Scientist: The target is a TOBE domain-containing protein from Streptomyces, possibly just one domain of it. Its sequence is: MKVAPDARVIAAGDLNDTHVGERFSYENAEGVAFHARIAFVEVRHDLVNVTLDGVVHEGNSVVLGLRPEEELHFTP

The binder is a nanobody that starts as: EVQLVESGGGVVQPGGSLRLSCAASGFTQPILIMYWYRQAAGIERELIASITDSRDTYYVDSVKGRFTISRDNSENTMYLQMNSLRAEDTGLYYCTALSPLSPKYKPLVLVLYWGQGTLVTVSS

A model of the two together, with the target as the first chain:
Amino acid sequence: MKVAPDARVIAAGDLNDTHVGERFSYENAEGVAFHARIAFVEVRHDLVNVTLDGVVHEGNSVVLGLRPEEELHFTP
Amino acid sequence: EVQLVESGGGVVQPGGSLRLSCAASGFTQPILIMYWYRQAAGIERELIASITDSRDTYYVDSVKGRFTISRDNSENTMYLQMNSLRAEDTGLYYCTALSPLSPKYKPLVLVLYWGQGTLVTVSS
Repeated sequence: MKVAPDARVIAAGDLNDTHVGERFSYENAEGVAFHARIAFVEVRHDLVNVTLDGVVHEGNSVVLGLRPEEELHFTP
Repeated sequence: EVQLVESGGGVVQPGGSLRLSCAASGFTQPILIMYWYRQAAGIERELIASITDSRDTYYVDSVKGRFTISRDNSENTMYLQMNSLRAEDTGLYYCTALSPLSPKYKPLVLVLYWGQGTLVTVSS
């Protein structure tokens, strides 16, 4: 995971409404990085849906489906 | 072409009932979650209910016990049964659906699709 040393790390399963509006970084196992602002969070038993503010596909919102143990890195 | 088409809106008196339907078509990937949102004039859209492909449901407190969401897994159709309607339920009701762009992505890259809405007016 390529993140600044002072970044705050939060498991996807620990996300809640207080994280809406914050910017985060996430890198998957294939090295694909995501840098976005959280617009909405839905936490389920086995999946966390994170809506990416201002990120659209053909006019529709893009959502990342993360496993609860996946780590998001928030910069101060 | 992905489409979500809402129907069943109308004008009803307080205490009345309406049943909304949402027909989904054109999806090439499974629909994981379907949602109902509503928007009153001058207010941001609010989530009111959702249902997963395994039929787990969620309701906001203001509609709990009055509204029932359901989903026909053999059809791409979702319903919202609205009972004991109140003036504050007036608004434009949107169907939405969450579905992957492709089975290949990790994490899943999902799209939240929106219908155009059906109007519910609760007026004495």

Where does it sit?

Colleague: On a group of the target's strands. The nanobody's CDR3 loop runs alongside one, with binder L108, L110 and L112 making backbone hydrogen bonds to target G65, V63 and S61. From CDR1, I33 and Y35 meet a charged pair, target R44 and E42. Numbering is sequential along each chain, with no antibody scheme. Every structure and binding outcome here is a computational prediction, not a measurement.

Scientist: What does the first step, S50R in the binder's CDR2, do?

Colleague: It is predicted to weaken binding. S50 only grazes target E42, while the much longer arginine lies against target R44. That brings two positive charges together, which probably explains the loss. The starting sequence remains the working design.

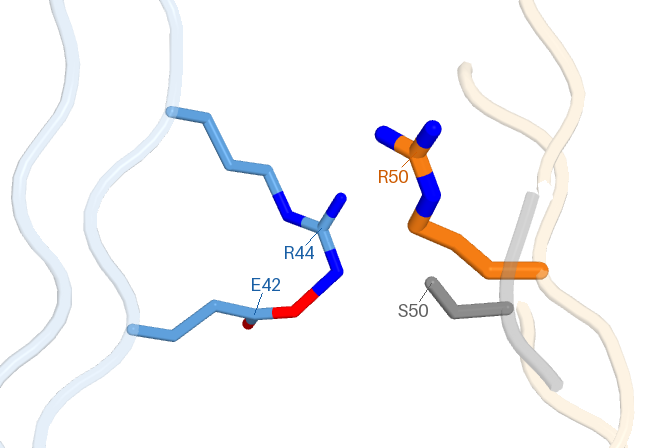
S50R near target E42 and R44, with the old side chain gray, the new one orange and target residues blue. Dashes in these pictures mark polar contacts in a single prediction; some don't hold up in repeat predictions, and the text doesn't count them.

Scientist: And I33K, in CDR1?

Colleague: Predicted binding is about the same, so I33 stays. Isoleucine rests against target R44. Lysine forms a salt bridge with target E42 but also sits near the like charge of R44, so attraction and repulsion may cancel.

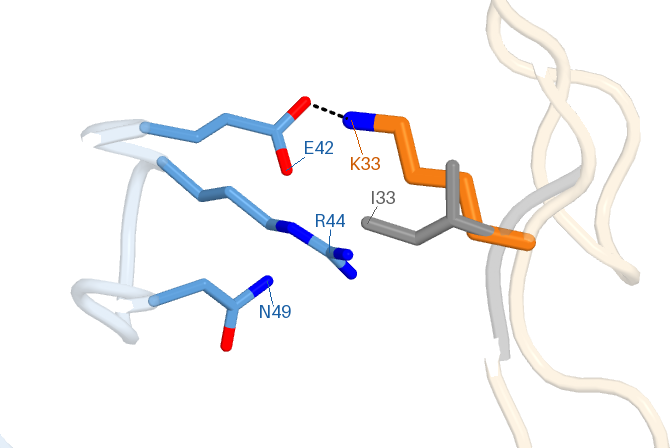
I33K with target E42, R44 and N49.

Scientist: What about V111L, in CDR3?

Colleague: That substitution is computed to be neutral and isn't kept. Valine lies against target H57 and N60. Leucine keeps both contacts and also reaches target V62, so there seems to be room for a larger nonpolar side chain, but no reward for it.

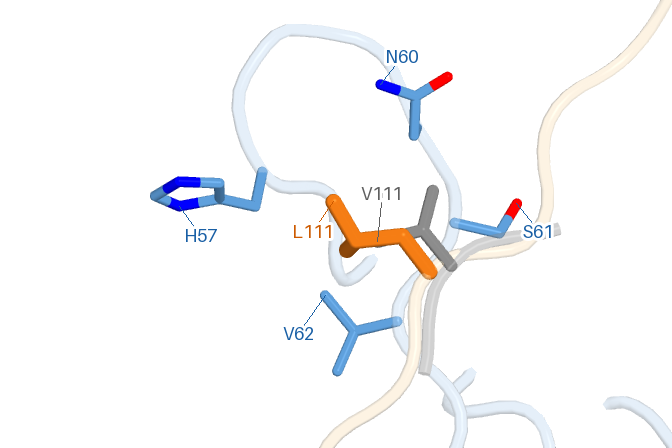
V111L with target H57, N60, S61 and V62.

Scientist: Suppose R55G and V109I come together.

Colleague: The pair leaves predicted binding essentially unchanged, and neither is adopted. Binder position 55, in CDR2, has no lasting target contact before or after. In CDR3, V109 skims target V62, V63 and L64, whereas isoleucine, one carbon larger, settles against target F34.

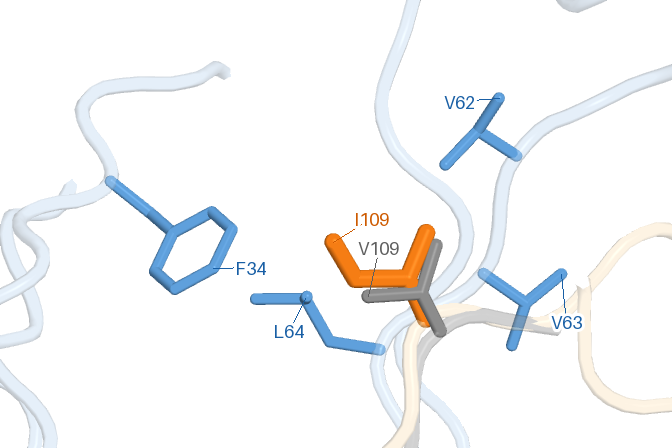
V109I with target F34, V62, V63 and L64.

Scientist: And V109I with Y58D?

Colleague: This step is computed to be favorable, and both substitutions enter the working design. The contacts don't explain why. Binder position 58, in CDR2, makes no consistent contact as tyrosine or aspartate, and I109 here only brushes target V62 and V63. Neither substitution appears alone, so the gain belongs to the pair.

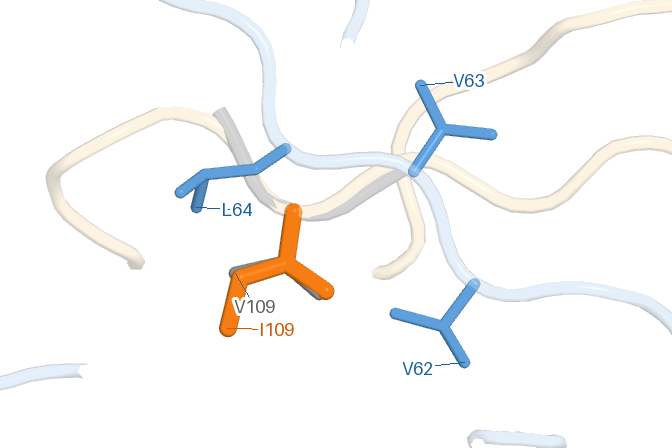
V109I with target V62, V63 and L64.

Scientist: How do L108F and Y113N fare together in CDR3?

Colleague: They are predicted to weaken binding greatly and are dropped. Beforehand, the backbone of L108 bonds to target G65, and Y113 leans on target N60. Afterward the nanobody can't be placed reliably, so there are no new contacts to interpret, and either substitution could be responsible.

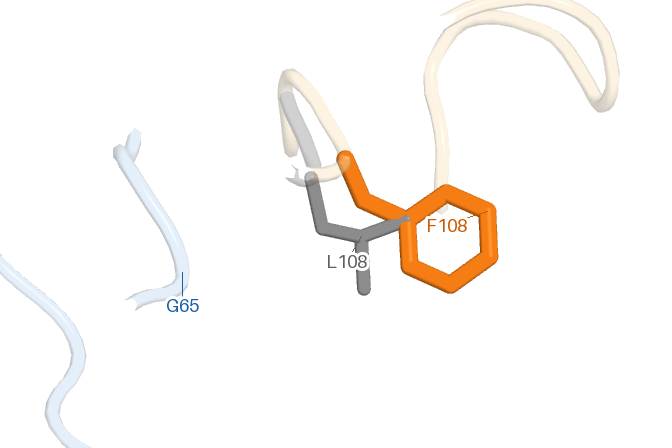
L108F with target G65.

Scientist: What happens with L112F?

Colleague: It is predicted to strengthen binding, so F112 is carried forward. Both residues make the same backbone hydrogen bond to target S61. Phenylalanine may support this extended stretch of CDR3 better, but that is an inference, since no new contact accounts for the gain.

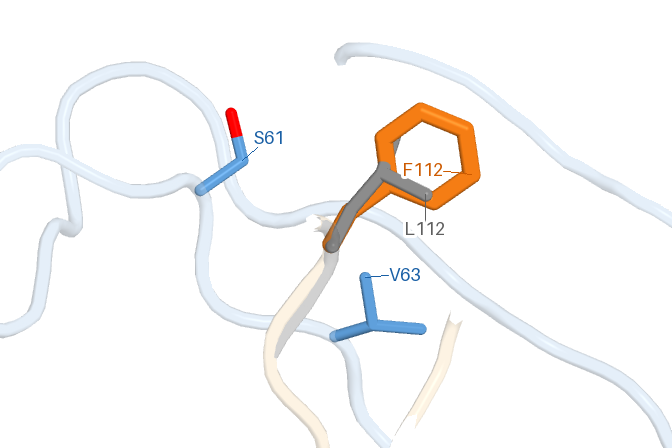
L112F with target S61 and V63.

Scientist: And Y113F, next door?

Colleague: There is no real change in predicted binding, and the working design keeps tyrosine. Either ring lies against target N60. The two differ only by tyrosine's hydroxyl, which therefore seems to contribute little.

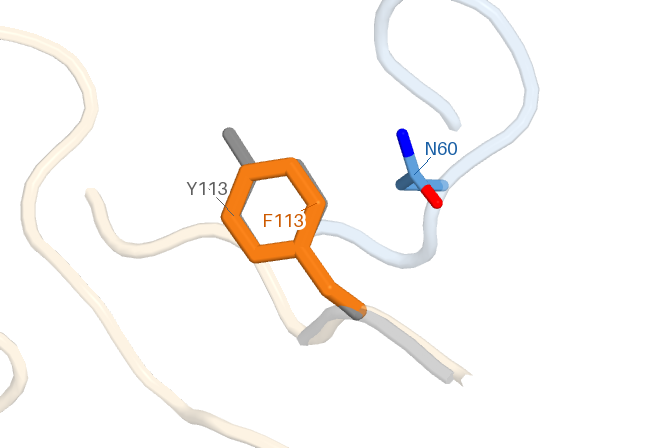
Y113F with target N60.

Scientist: What of L108M combined with F112N?

Colleague: The combination is computed to be unfavorable and is set aside. The backbone bonds to target G65 and S61 survive, and binder W114 even gains a backbone hydrogen bond to target N60, so the contacts don't reveal the cause. Asparagine generally suits strands less well than phenylalanine, but the methionine may also be to blame.

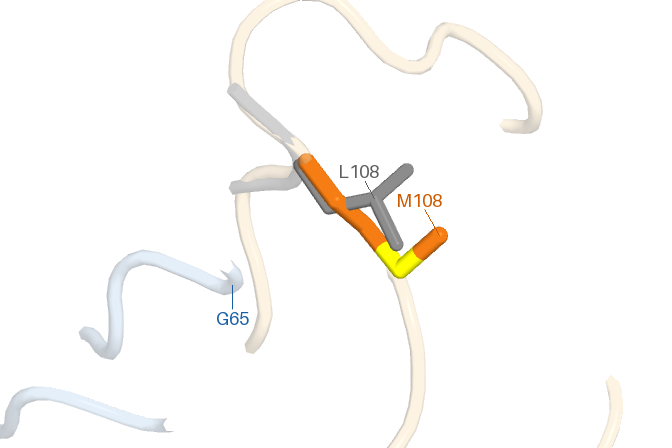
L108M with target G65.

Scientist: How about L110M, in the middle of that paired stretch?

Colleague: Modelled binding stays about level, so L110 remains. Methionine, also nonpolar, keeps both the backbone bond and the packing with target V63. Binder I109, which lies against target F34 in the current working design, loses that contact at no evident net cost.

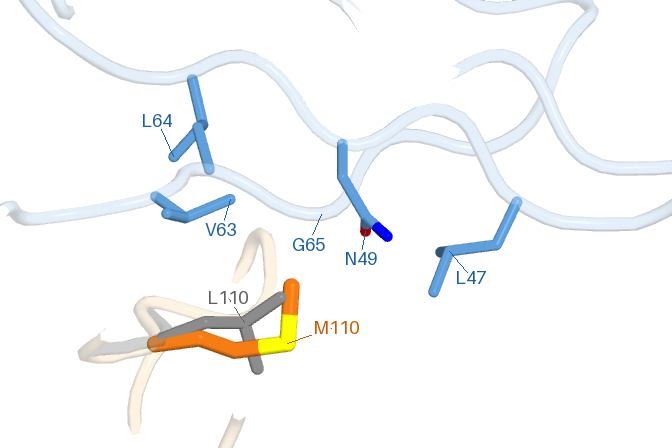
L110M with target L47, N49, V63, L64 and G65.

Scientist: Back in CDR2, what does T52Q do?

Colleague: It comes out neutral in the predictions and isn't retained. Threonine hardly reaches target R44, while the longer glutamine hydrogen-bonds to it. Such a bond may just replace ones that both groups would otherwise make with water.

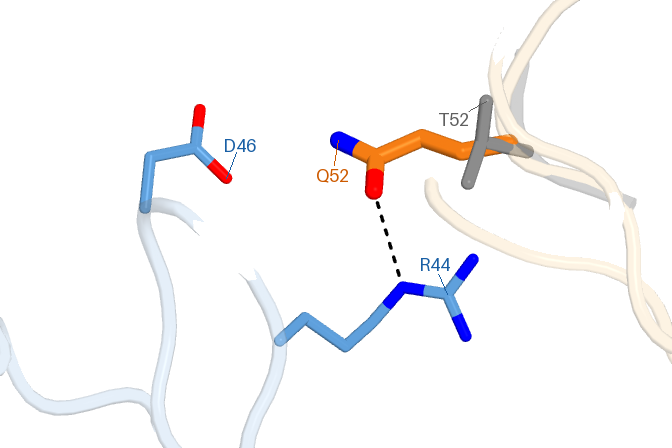
T52Q with target R44 and D46.

Scientist: And L101P with P107Y, both in CDR3?

Colleague: Binding is predicted to weaken, so neither is kept. Binder position 101 still touches target H57. P107 nestles among target Y26, N28, F34 and L66, but tyrosine leaves that patch and only grazes target G65. Binder K106 loses its backbone bond to target N28, while binder L108 gains contact with F34. The loop seems to rearrange, and the cost can't be assigned to either substitution.

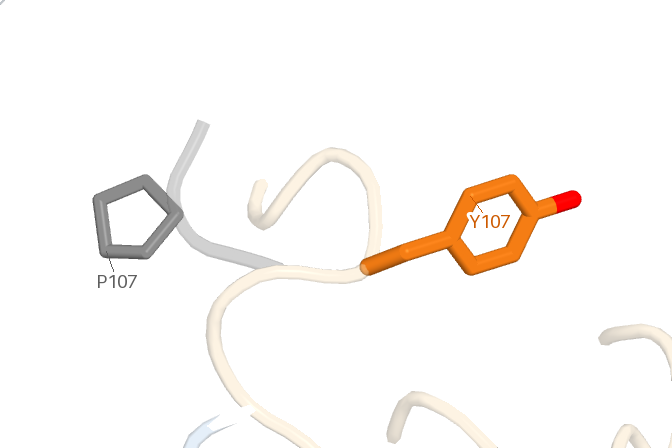
P107Y, with the old binder laid onto the new pose and no target residue close enough to draw.

Scientist: What does V111Q give?

Colleague: It is computed to be strongly unfavorable, and valine stays. Glutamine still lies against target H57 and N60 and adds a hydrogen bond to the H57 backbone. Binder I109 loses target F34, but that also happens in the neutral L110M step. Since leucine is tolerated at 111, a likelier reason is that partly burying a polar amide costs more than one hydrogen bond repays.

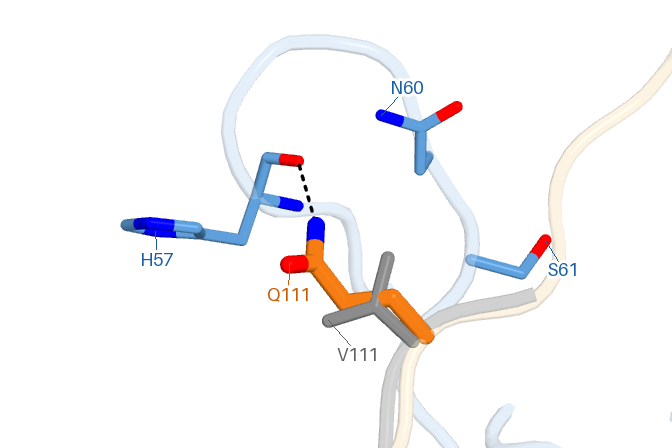
V111Q with target H57, N60 and S61.

Scientist: And P107E?

Colleague: This substitution is predicted to strengthen binding and joins the working design. Glutamate gives up proline's contacts with target Y26, N28, F34 and L66 and just brushes G65, and binder K106 loses its bond to N28. Meanwhile binder L108 comes to rest on target F34 and L64. Replacing the rigid proline may let that leucine settle into the nonpolar patch. The unfavorable L101P and P107Y pair shows a similar shift, though without L64, so losing this proline is no guarantee of a gain.

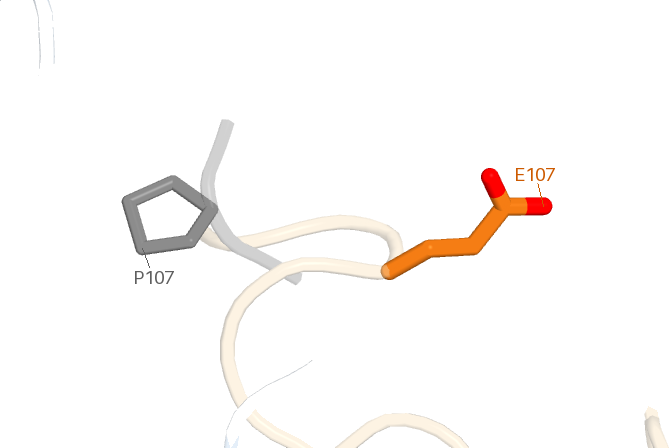
P107E, with the old binder overlaid on the new pose and no target residue near enough to show.

Scientist: What about L98I together with L108P?

Colleague: That step is predicted to weaken binding sharply, and both are discarded. Binder position 98, in CDR3, touches target V63 either way. Proline at 108 retains a backbone bond with target G65 but loses leucine's packing against target V32, F34 and L64. Uncovering that nonpolar patch is a plausible cause, although L98I can't be excluded.

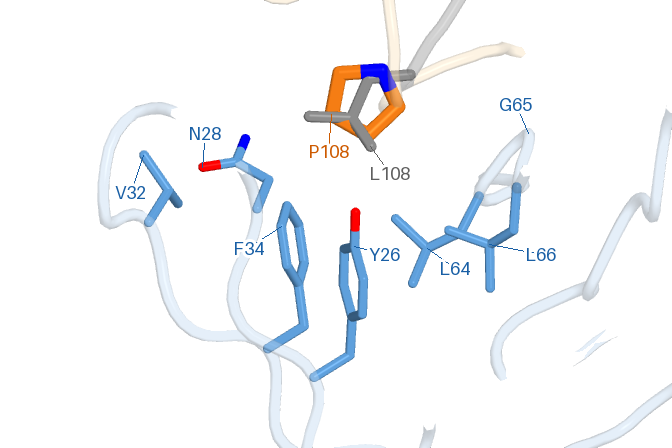
L108P with target residues including V32, F34, L64 and G65.

Scientist: How does Y113S fare?

Colleague: It is computed to be highly unfavorable, so tyrosine remains. Serine removes the ring that rests on target N60, and no dependable binding pose emerges. Given that phenylalanine is tolerated, the ring appears to matter much more than a hydroxyl.

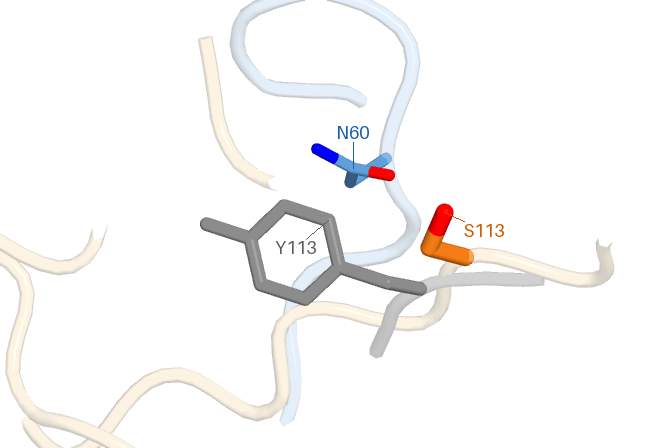
Y113S with target N60.

Scientist: And D56S with Y113I?

Colleague: Together they are predicted to weaken binding and aren't taken up. Binder position 56, in CDR2, only skims target R44 in either form. I113 scarcely reaches target N60, and binder V111 loses target H57 and N60, though binder L98 gains target N49. That fits a preference for a ring at 113, but D56S may contribute.

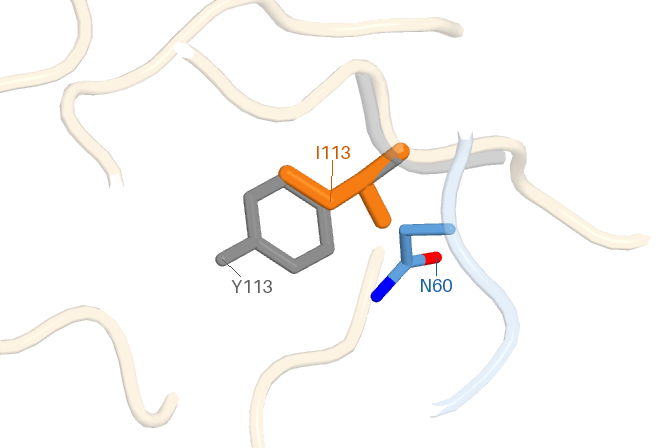
Y113I with target N60.

Scientist: Which design is best overall?

Colleague: The one carrying Y58D, P107E, V109I and L112F. Its predicted binding is far better than that of the starting design, and its interface is modelled with confidence. Its sequence is: EVQLVESGGGVVQPGGSLRLSCAASGFTQPILIMYWYRQAAGIERELIASITDSRDTDYVDSVKGRFTISRDNSENTMYLQMNSLRAEDTGLYYCTALSPLSPKYKELILVFYWGQGTLVTVSS

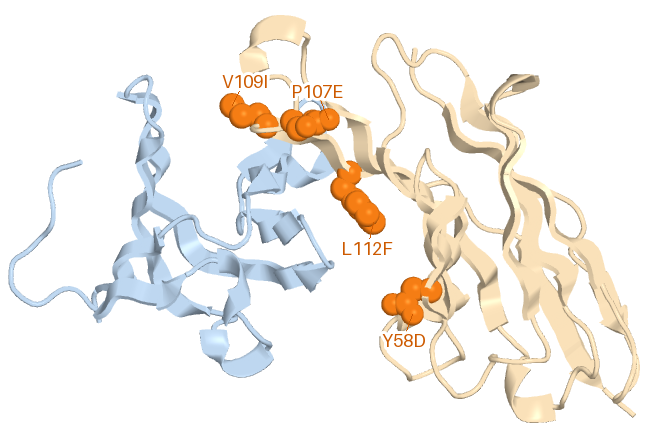
The whole final complex, with the target pale blue, the binder pale orange and the side chains that differ from the start as orange spheres.

Scientist: So what does this target want from a binder?

Colleague: The predictions favor a CDR3 that pairs its backbone with target G65, V63 and S61 through binder positions 108, 110 and 112, and that is largely nonpolar along this stretch. Leucine at 108 covers target V32, F34 and L64, with glutamate preferred to proline just before it. Isoleucine at 109 also meets F34, though its gain appears only together with Y58D. Leucine or methionine serves at 110, valine or leucine at 111, and phenylalanine is preferred to leucine at 112. Position 113 does best with an aromatic ring against target N60.

Around that core, binder L98 and L101 rest on target V63 and H57. At the charged pair, binder Y35 hydrogen-bonds to target E42, while binder I33 lies against target R44 and binder S50 hydrogen-bonds to it.

The predictions argue against an uncompensated positive charge beside target R44, a polar amide at binder 111 and losing the ring at 113. Replacing L108 also looks risky, though that evidence comes only from paired substitutions. An added hydrogen bond or salt bridge is not in itself enough to improve predicted binding here.